Biochemist: A methionine, set on a strand between an aspartate and a lysine, marks this site on UPF0102 protein FD169_7 from Bacillota.

The target is: MNKQALGQRGEVLACDYLRSTGHHIVCTNYRTRRGEIDIIAIKDGVLTFVEVKYRTDLELGHPAEAITKSKLSKFRITVLEYLQQKEIPAFSDMKFDAITILEYPGQPPQLELFEHILGP

The starting antibody Fv is: VH: EVQLQQSGAELVRPGASVKLSCTASGFDITDYSMHWVKQRPEQGLEWIGRIIPFFGLTRYAPKFQDKATITADTSSNTAYLQLSSLTSEDTAVYYCTRSNATRGGAIDYWGQGTTLTVSS VL: DIQMTQTTSSLSASLGDRVTISCRASQDVGNLVNWYQQKPDGTVKLLIYYTSRLHSGVPSRFSGSGSGTDYSLTISNLEQEDIATYFCQQSLGGLFTFGGGTKLEIK

This is the structural model for those sequences.
Amino acid sequence: MNKQALGQRGEVLACDYLRSTGHHIVCTNYRTRRGEIDIIAIKDGVLTFVEVKYRTDLELGHPAEAITKSKLSKFRITVLEYLQQKEIPAFSDMKFDAITILEYPGQPPQLELFEHILGP
Amino acid sequence: EVQLQQSGAELVRPGASVKLSCTASGFDITDYSMHWVKQRPEQGLEWIGRIIPFFGLTRYAPKFQDKATITADTSSNTAYLQLSSLTSEDTAVYYCTRSNATRGGAIDYWGQGTTLTVSS
Amino acid sequence: DIQMTQTTSSLSASLGDRVTISCRASQDVGNLVNWYQQKPDGTVKLLIYYTSRLHSGVPSRFSGSGSGTDYSLTISNLEQEDIATYFCQQSLGGLFTFGGGTKLEIK
């Protein structure tokens, strides 16, 4: 499975996980000239902005890698641009999460939610 | 134990400015939204505004747009409310509060309040 | 600016009663309504969020309901500790507005 197909599989699995926990998916792959957001979801009036990280045990690196300052800056700007749109759902608050997916050969995928990916 | 420790009572003259502080313990303010709420004697609660310290993103009630400035210092885990051009209408108790995205963005902790008295 | 109206400013009821406190929004707020209890000593606690979600540690005799512009808090089997002022609050678009409050007293 090439890297593009793995990314698409990761987003499908993350969306299914979010739905299973009561979220409604607002959109996927939101992009501007300044950055991108993998999933935007809503639950109980809270907009959740999600970064999806997909890895196999055959790849070097860990799914819970820290987000660089540069990537964080682009993510922040892209969130602010999304919030200026007129057709966003009614919301009271926001949170910023990661879903990591580790898929070992011959095993079902292992998903983990990391809340507040952008905190200290 | 979650606590919001607010600065002490203030007595100020009309036309002055004041800066109230609120230091959090038991949680990191970068993981939450911090709000300020006004309560005049024998009256209801009035929302002033909030900051999302992670983004430095503020929102104010229209009535307070030109009155209040909310800031945060994440290194000291402290939120601030600055009130300018004080009048007798600003005499009130001011509550520092936190909202919680896992509670639909509702306010789940309140500080003890700071009494501000504006008199000539 | 969205207004939240609690037309009943005070209520008197007996222990064991069922009490309903009403709150009306000036426009549809999409179920983004929370309820708070302020005790006589000034302490404020969250009771209900997102119209009907019970906050952890809150007794199950508290419940919330509503939609659109009309919302309510219900206390079943009223107890002495329920002496307080109750506030509704809307949070649409992250712009909060409180109702005027309803003071509950026990006969």

Structural biologist: Every structure and outcome here is a computed prediction, with no laboratory measurement behind it. Numbering is sequential along each chain. Binder residues are called heavy or light, and all others are the target's.

Biochemist: The first mutant combines heavy I52F, light N31K and light T51A. The isoleucine grazes M94, and neither light residue has a steady contact. True or false: it binds less well than the start.

Structural biologist: False; it is predicted to bind better and becomes the current lead. Heavy F52 rests against M94, while the light positions stay uninvolved. Heavy R50 gains bonds to S92 and D93, and heavy D31 to G119, though heavy S33 releases D93. The ring probably fills space beside the methionine, but no mutation is isolated.

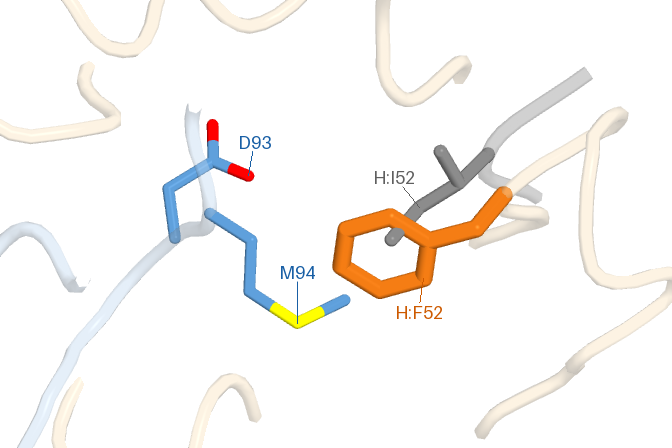
Heavy I52F beside target D93 and M94, with the old side chain gray, the new orange and target residues blue. Each close-up shows one of several predicted models, with close polar atoms joined by dashes; a bond that most other predictions lack is treated as absent in the text.

Biochemist: Heavy Y32 touches H116, and heavy F52 touches M94. Is heavy Y32L with heavy F52E a gain in affinity?

Structural biologist: No, predicted affinity falls sharply, and no reliable pose emerges. I suspect the cost of putting a charge against hydrophobic M94.

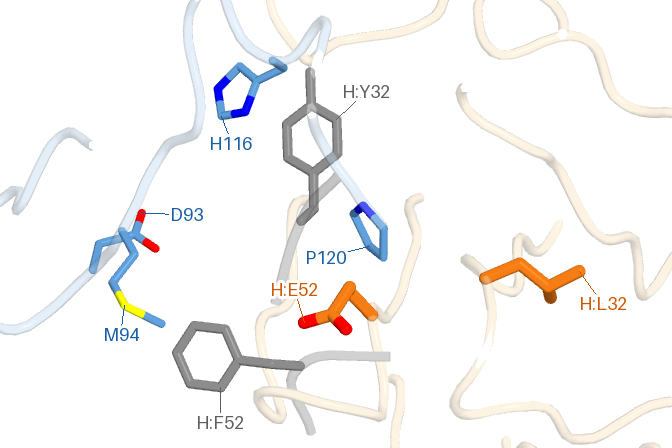
Heavy F52E and Y32L near target D93, M94, H116 and P120.

Biochemist: Heavy D31 meets H116 and hydrogen-bonds to the L118 and G119 backbone; heavy T102 skims K95, E115 and H116. Do heavy D31E and T102S make a weaker binder?

Structural biologist: Not weaker, about equivalent as modelled. Heavy E31 trades those bonds for a backbone bond with H116, which may compensate. Heavy S102 loses only marginal contacts.

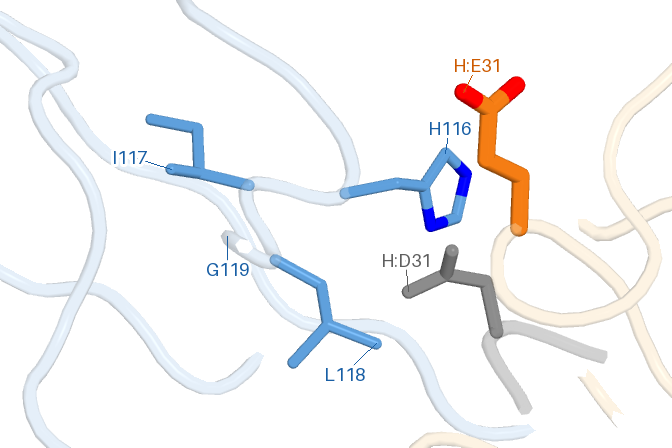
Heavy D31E beside target H116 through G119.

Biochemist: Heavy T30 lies against L118, and the heavy G104 backbone bonds to S92. Do heavy T30I and G104L damage the interface?

Structural biologist: Yes, binding is expected to suffer. Heavy I30 keeps L118, but heavy L104 meets D44 and V46 instead of S92, and heavy S99 releases D93. The leucine may pull its loop out of position.

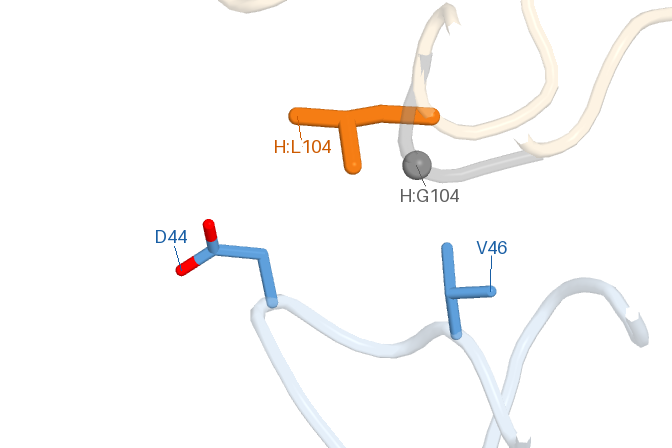
Heavy G104L beside target D44 and V46.

Biochemist: Heavy F54 contacts L72, R76 and L118, heavy N100 brushes D93 and H116, and light L92 touches A90. What happens with heavy F54L, heavy N100G and light L92S?

Structural biologist: Predicted binding deteriorates. Heavy L54 retains only L118, while heavy G100 and light S92 make glancing contacts. Leucine seems too small to span the ring's patch, though the other mutations may contribute.

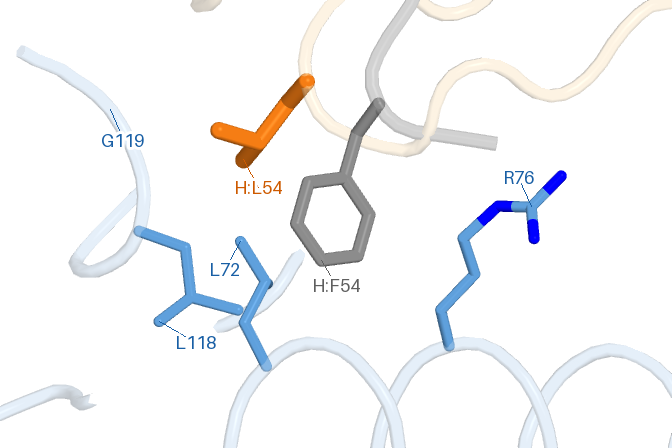
Heavy F54L among target L72, R76, L118 and G119.

Biochemist: Heavy F54Y alters that same ring, and light L32T replaces a contact with G45. Would this mutant outcompete the current lead?

Structural biologist: No, it is predicted to lose. Heavy Y54 keeps R76 and L118 but misses L72, light T32 disengages, and heavy R50 loses its D93 salt bridge. Both mutations add polarity where nonpolar packing may fit better.

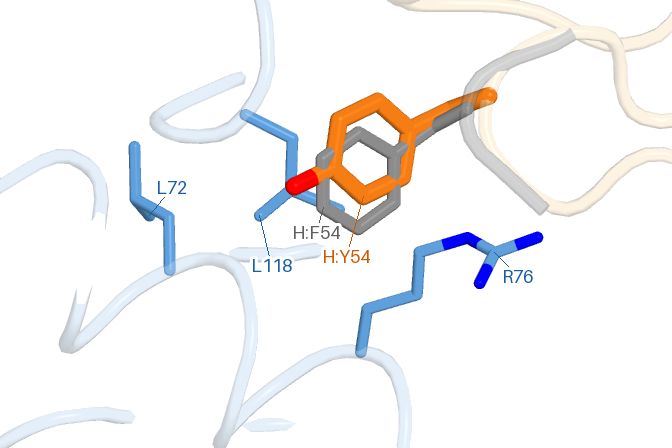
Heavy F54Y among target L72, R76 and L118.

Biochemist: Heavy D31Q and Y32S replace two neighbors of H116. True or false: the mutant no longer binds as well.

Structural biologist: False; computed binding is about as good. Heavy Q31 holds H116 through packing and a backbone bond, while heavy S32 has no lasting contact. That tyrosine appears dispensable.

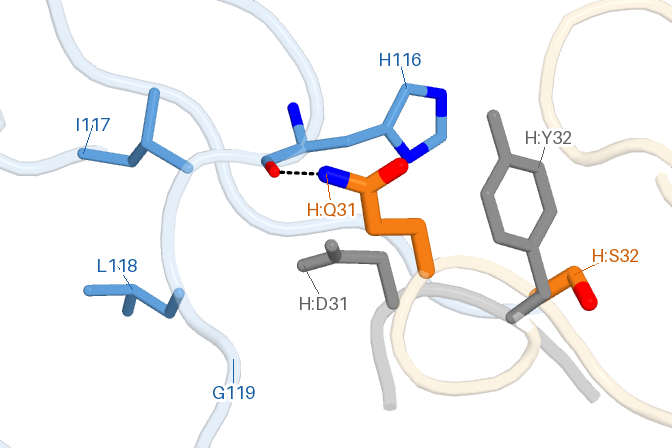
Heavy D31Q and Y32S beside target H116 through G119.

Biochemist: Heavy A101 nestles against D93 and K95, and light S91 just reaches F91 and S92. Do heavy A101L and light S91P raise affinity?

Structural biologist: No, expected affinity drops greatly, with no dependable pose. Leucine may crowd the target strand, or proline may distort the light loop.

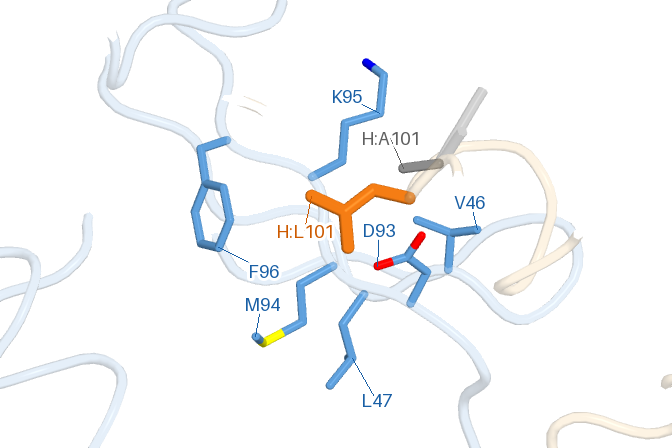
Heavy A101L, overlaid on the earlier design's pose, near target V46 and D93 through F96.

Biochemist: Heavy D31Y, T102S and G104E revisit the contacts around H116 and the backbone bond to S92. Is this a weaker binder?

Structural biologist: No, roughly equivalent in the prediction. Heavy Y31 lies along L118 to P120, and heavy S102 bonds to H116. Heavy E104 keeps the S92 bond but approaches the like-charged D44, and heavy R50 and S99 release D93. Gains and losses plausibly cancel.

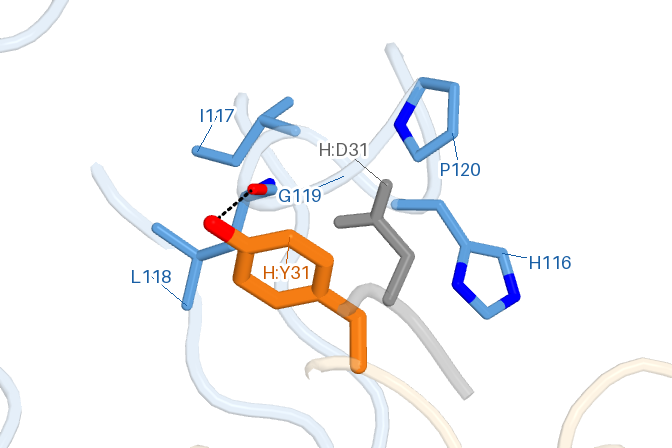
Heavy D31Y beside target H116 through P120.

Biochemist: Heavy F52 covers M94, heavy S99 bonds to D93, and light L92 meets A90. Do heavy F52Y, heavy S99G and light L92F harm the interface?

Structural biologist: No, modelled binding holds. Heavy Y52 still covers M94 and adds a hydrogen bond to D93, perhaps offsetting bonds lost at heavy positions 50 and 99. Light F92 makes no stable contact.

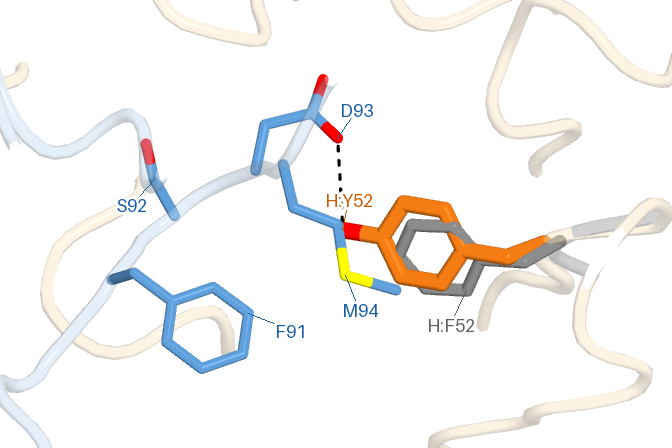
Heavy F52Y beside target F91 through M94.

Biochemist: What happens with heavy F52I, heavy A101G and light L32G? The old residues touch M94, the D93 and K95 pair, and G45, respectively.

Structural biologist: Predicted binding deteriorates severely, leaving no trustworthy pose. Each mutation shrinks a contacting side chain, so lost packing probably adds up.

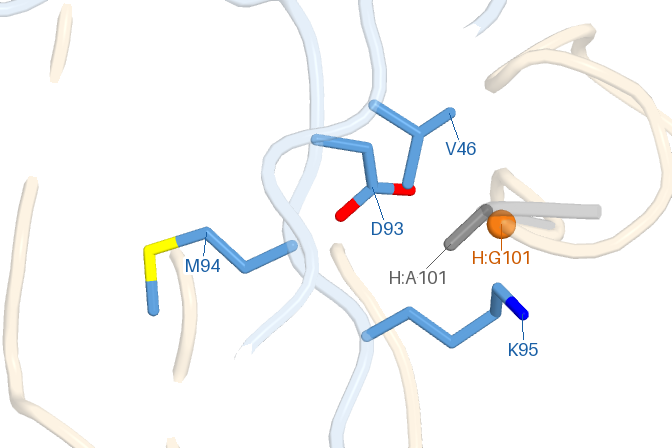
Heavy A101G near target V46, D93, M94 and K95.

Biochemist: Heavy S99G, A101I and T102H change the loop facing D93, K95 and H116. Would this mutant beat the current lead?

Structural biologist: No, it is expected to lose badly, and its placement is uncertain. Heavy S99G is tolerated in another mutant, so I suspect crowding by the isoleucine or histidine.

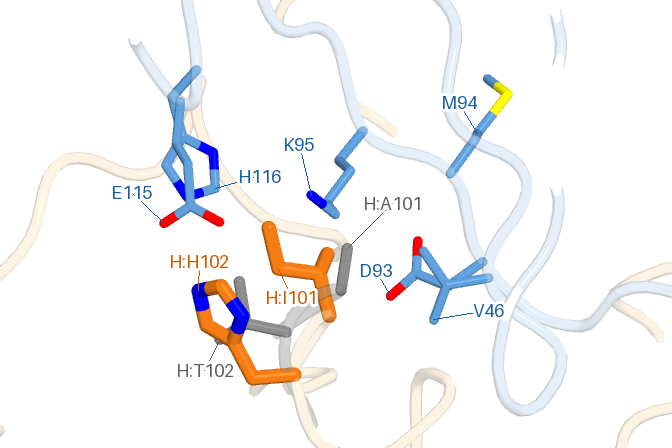
Heavy A101I and T102H near target D93, K95, E115 and H116.

Biochemist: Heavy F55 sits among R76, V79, L80, M94 and F96, and heavy A101 against D93 and K95. True or false: heavy F55S with A101M binds less well.

Structural biologist: True, far less well by prediction, with no convincing pose. Serine likely leaves that hydrophobic patch uncovered, and methionine may not fit the alanine's space. Either could be responsible.

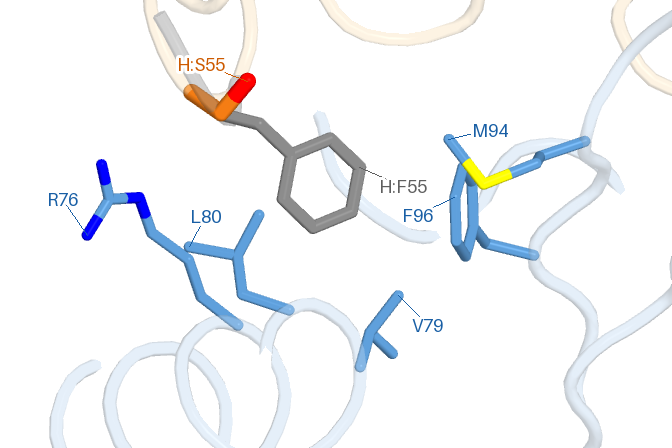
Heavy F55S, overlaid on the earlier design's pose, among target R76, V79, L80, M94 and F96.

Biochemist: Heavy R50 bonds to the S92 backbone and forms a salt bridge with D93; light R53 pairs with D44. Do heavy R50K and light R53V improve affinity?

Structural biologist: No, computed affinity is about unchanged. Heavy K50 disengages, and light V53 hardly reaches D44. The contacts don't explain why losing these bridges costs so little.

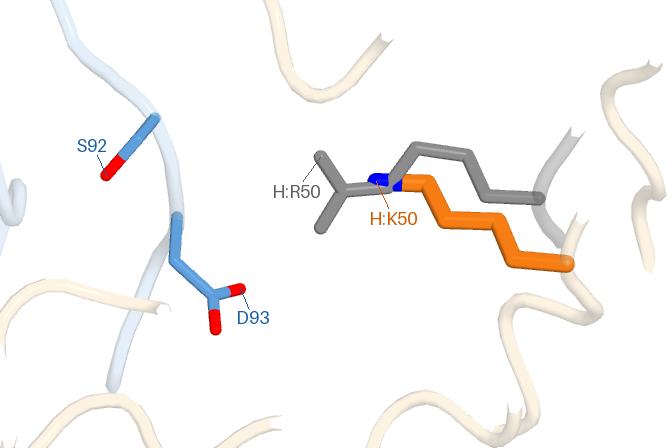
Heavy R50K beside target S92 and D93.

Biochemist: Heavy F54 spans L72, R76 and L118, and light Y50 leans on D44. Do heavy F54L and light Y50R weaken the binder?

Structural biologist: Yes, it is predicted to be much weaker. Heavy L54 shifts to F96, and heavy R50 releases S92 and D93. Light R50 pairs with D44 but nears positive K43. Lost ring packing and repulsion may both matter.

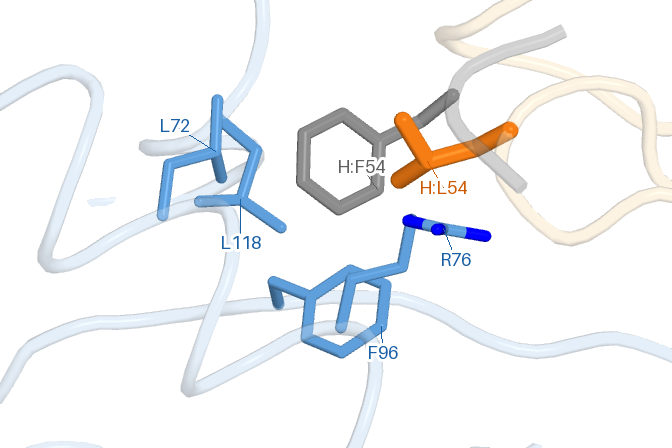
Heavy F54L among target L72, R76, F96 and L118.

Biochemist: Light L92 contacts A90, and light F96 only grazes S92. Do light L92Y and F96Y damage the interface?

Structural biologist: No, predicted binding benefits, and both are carried forward. Light Y92 keeps A90, while light Y96 hydrogen-bonds to the S92 backbone. That added hydroxyl bond is the likely gain, although the mutations aren't separated.

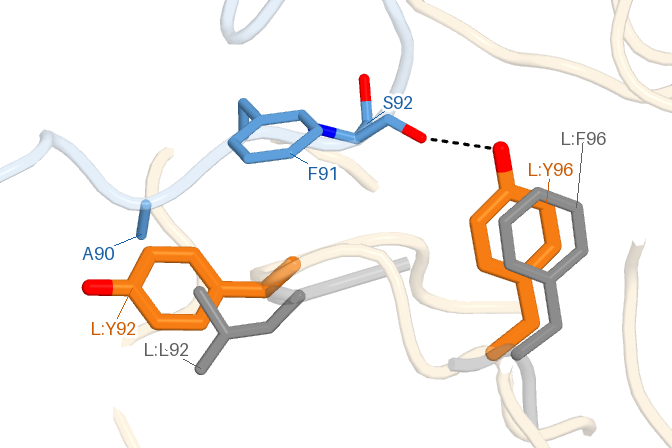
Light L92Y and F96Y beside target A90, F91 and S92.

Biochemist: Which design is best overall?

Structural biologist: That one, predicted to bind far better than the start. It carries heavy I52F plus light N31K, T51A, L92Y and F96Y.

Its sequence is: VH: EVQLQQSGAELVRPGASVKLSCTASGFDITDYSMHWVKQRPEQGLEWIGRIFPFFGLTRYAPKFQDKATITADTSSNTAYLQLSSLTSEDTAVYYCTRSNATRGGAIDYWGQGTTLTVSS VL: DIQMTQTTSSLSASLGDRVTISCRASQDVGKLVNWYQQKPDGTVKLLIYYASRLHSGVPSRFSGSGSGTDYSLTISNLEQEDIATYFCQQSYGGLYTFGGGTKLEIK

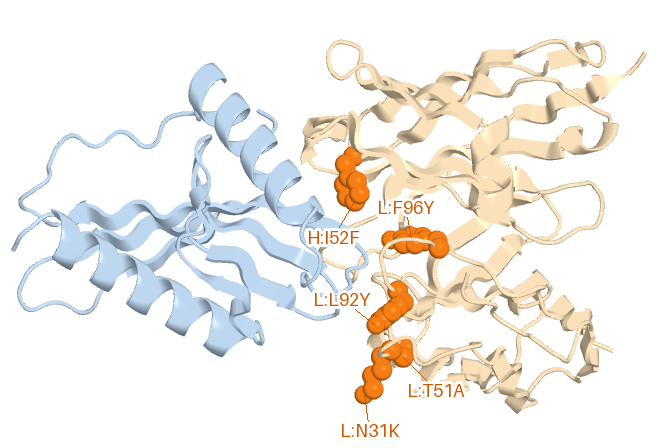
The final complex, with the target pale blue, the binder pale orange and side chains that differ from the start as orange spheres.

Biochemist: So what does this target want from a binder?

Structural biologist: The predictions favor aromatic rings over its hydrophobic surface: phenylalanine or tyrosine at heavy 52 against M94, and phenylalanines at heavy 54 and 55 against the helix around R76. They also favor hydrogen bonds to F91 and S92, from light G93, light G94, light Y96 and the heavy 104 backbone. Heavy 101 looks best left as alanine, since every mutant enlarging or shrinking it fares far worse. Heavy 31 accepts varied side chains, and the salt bridges seem negotiable.

Because the mutations come in groups, these preferences are inferences. They argue against charge at heavy 52, smaller or more polar residues at heavy 54 and 55, and bulk at heavy 101.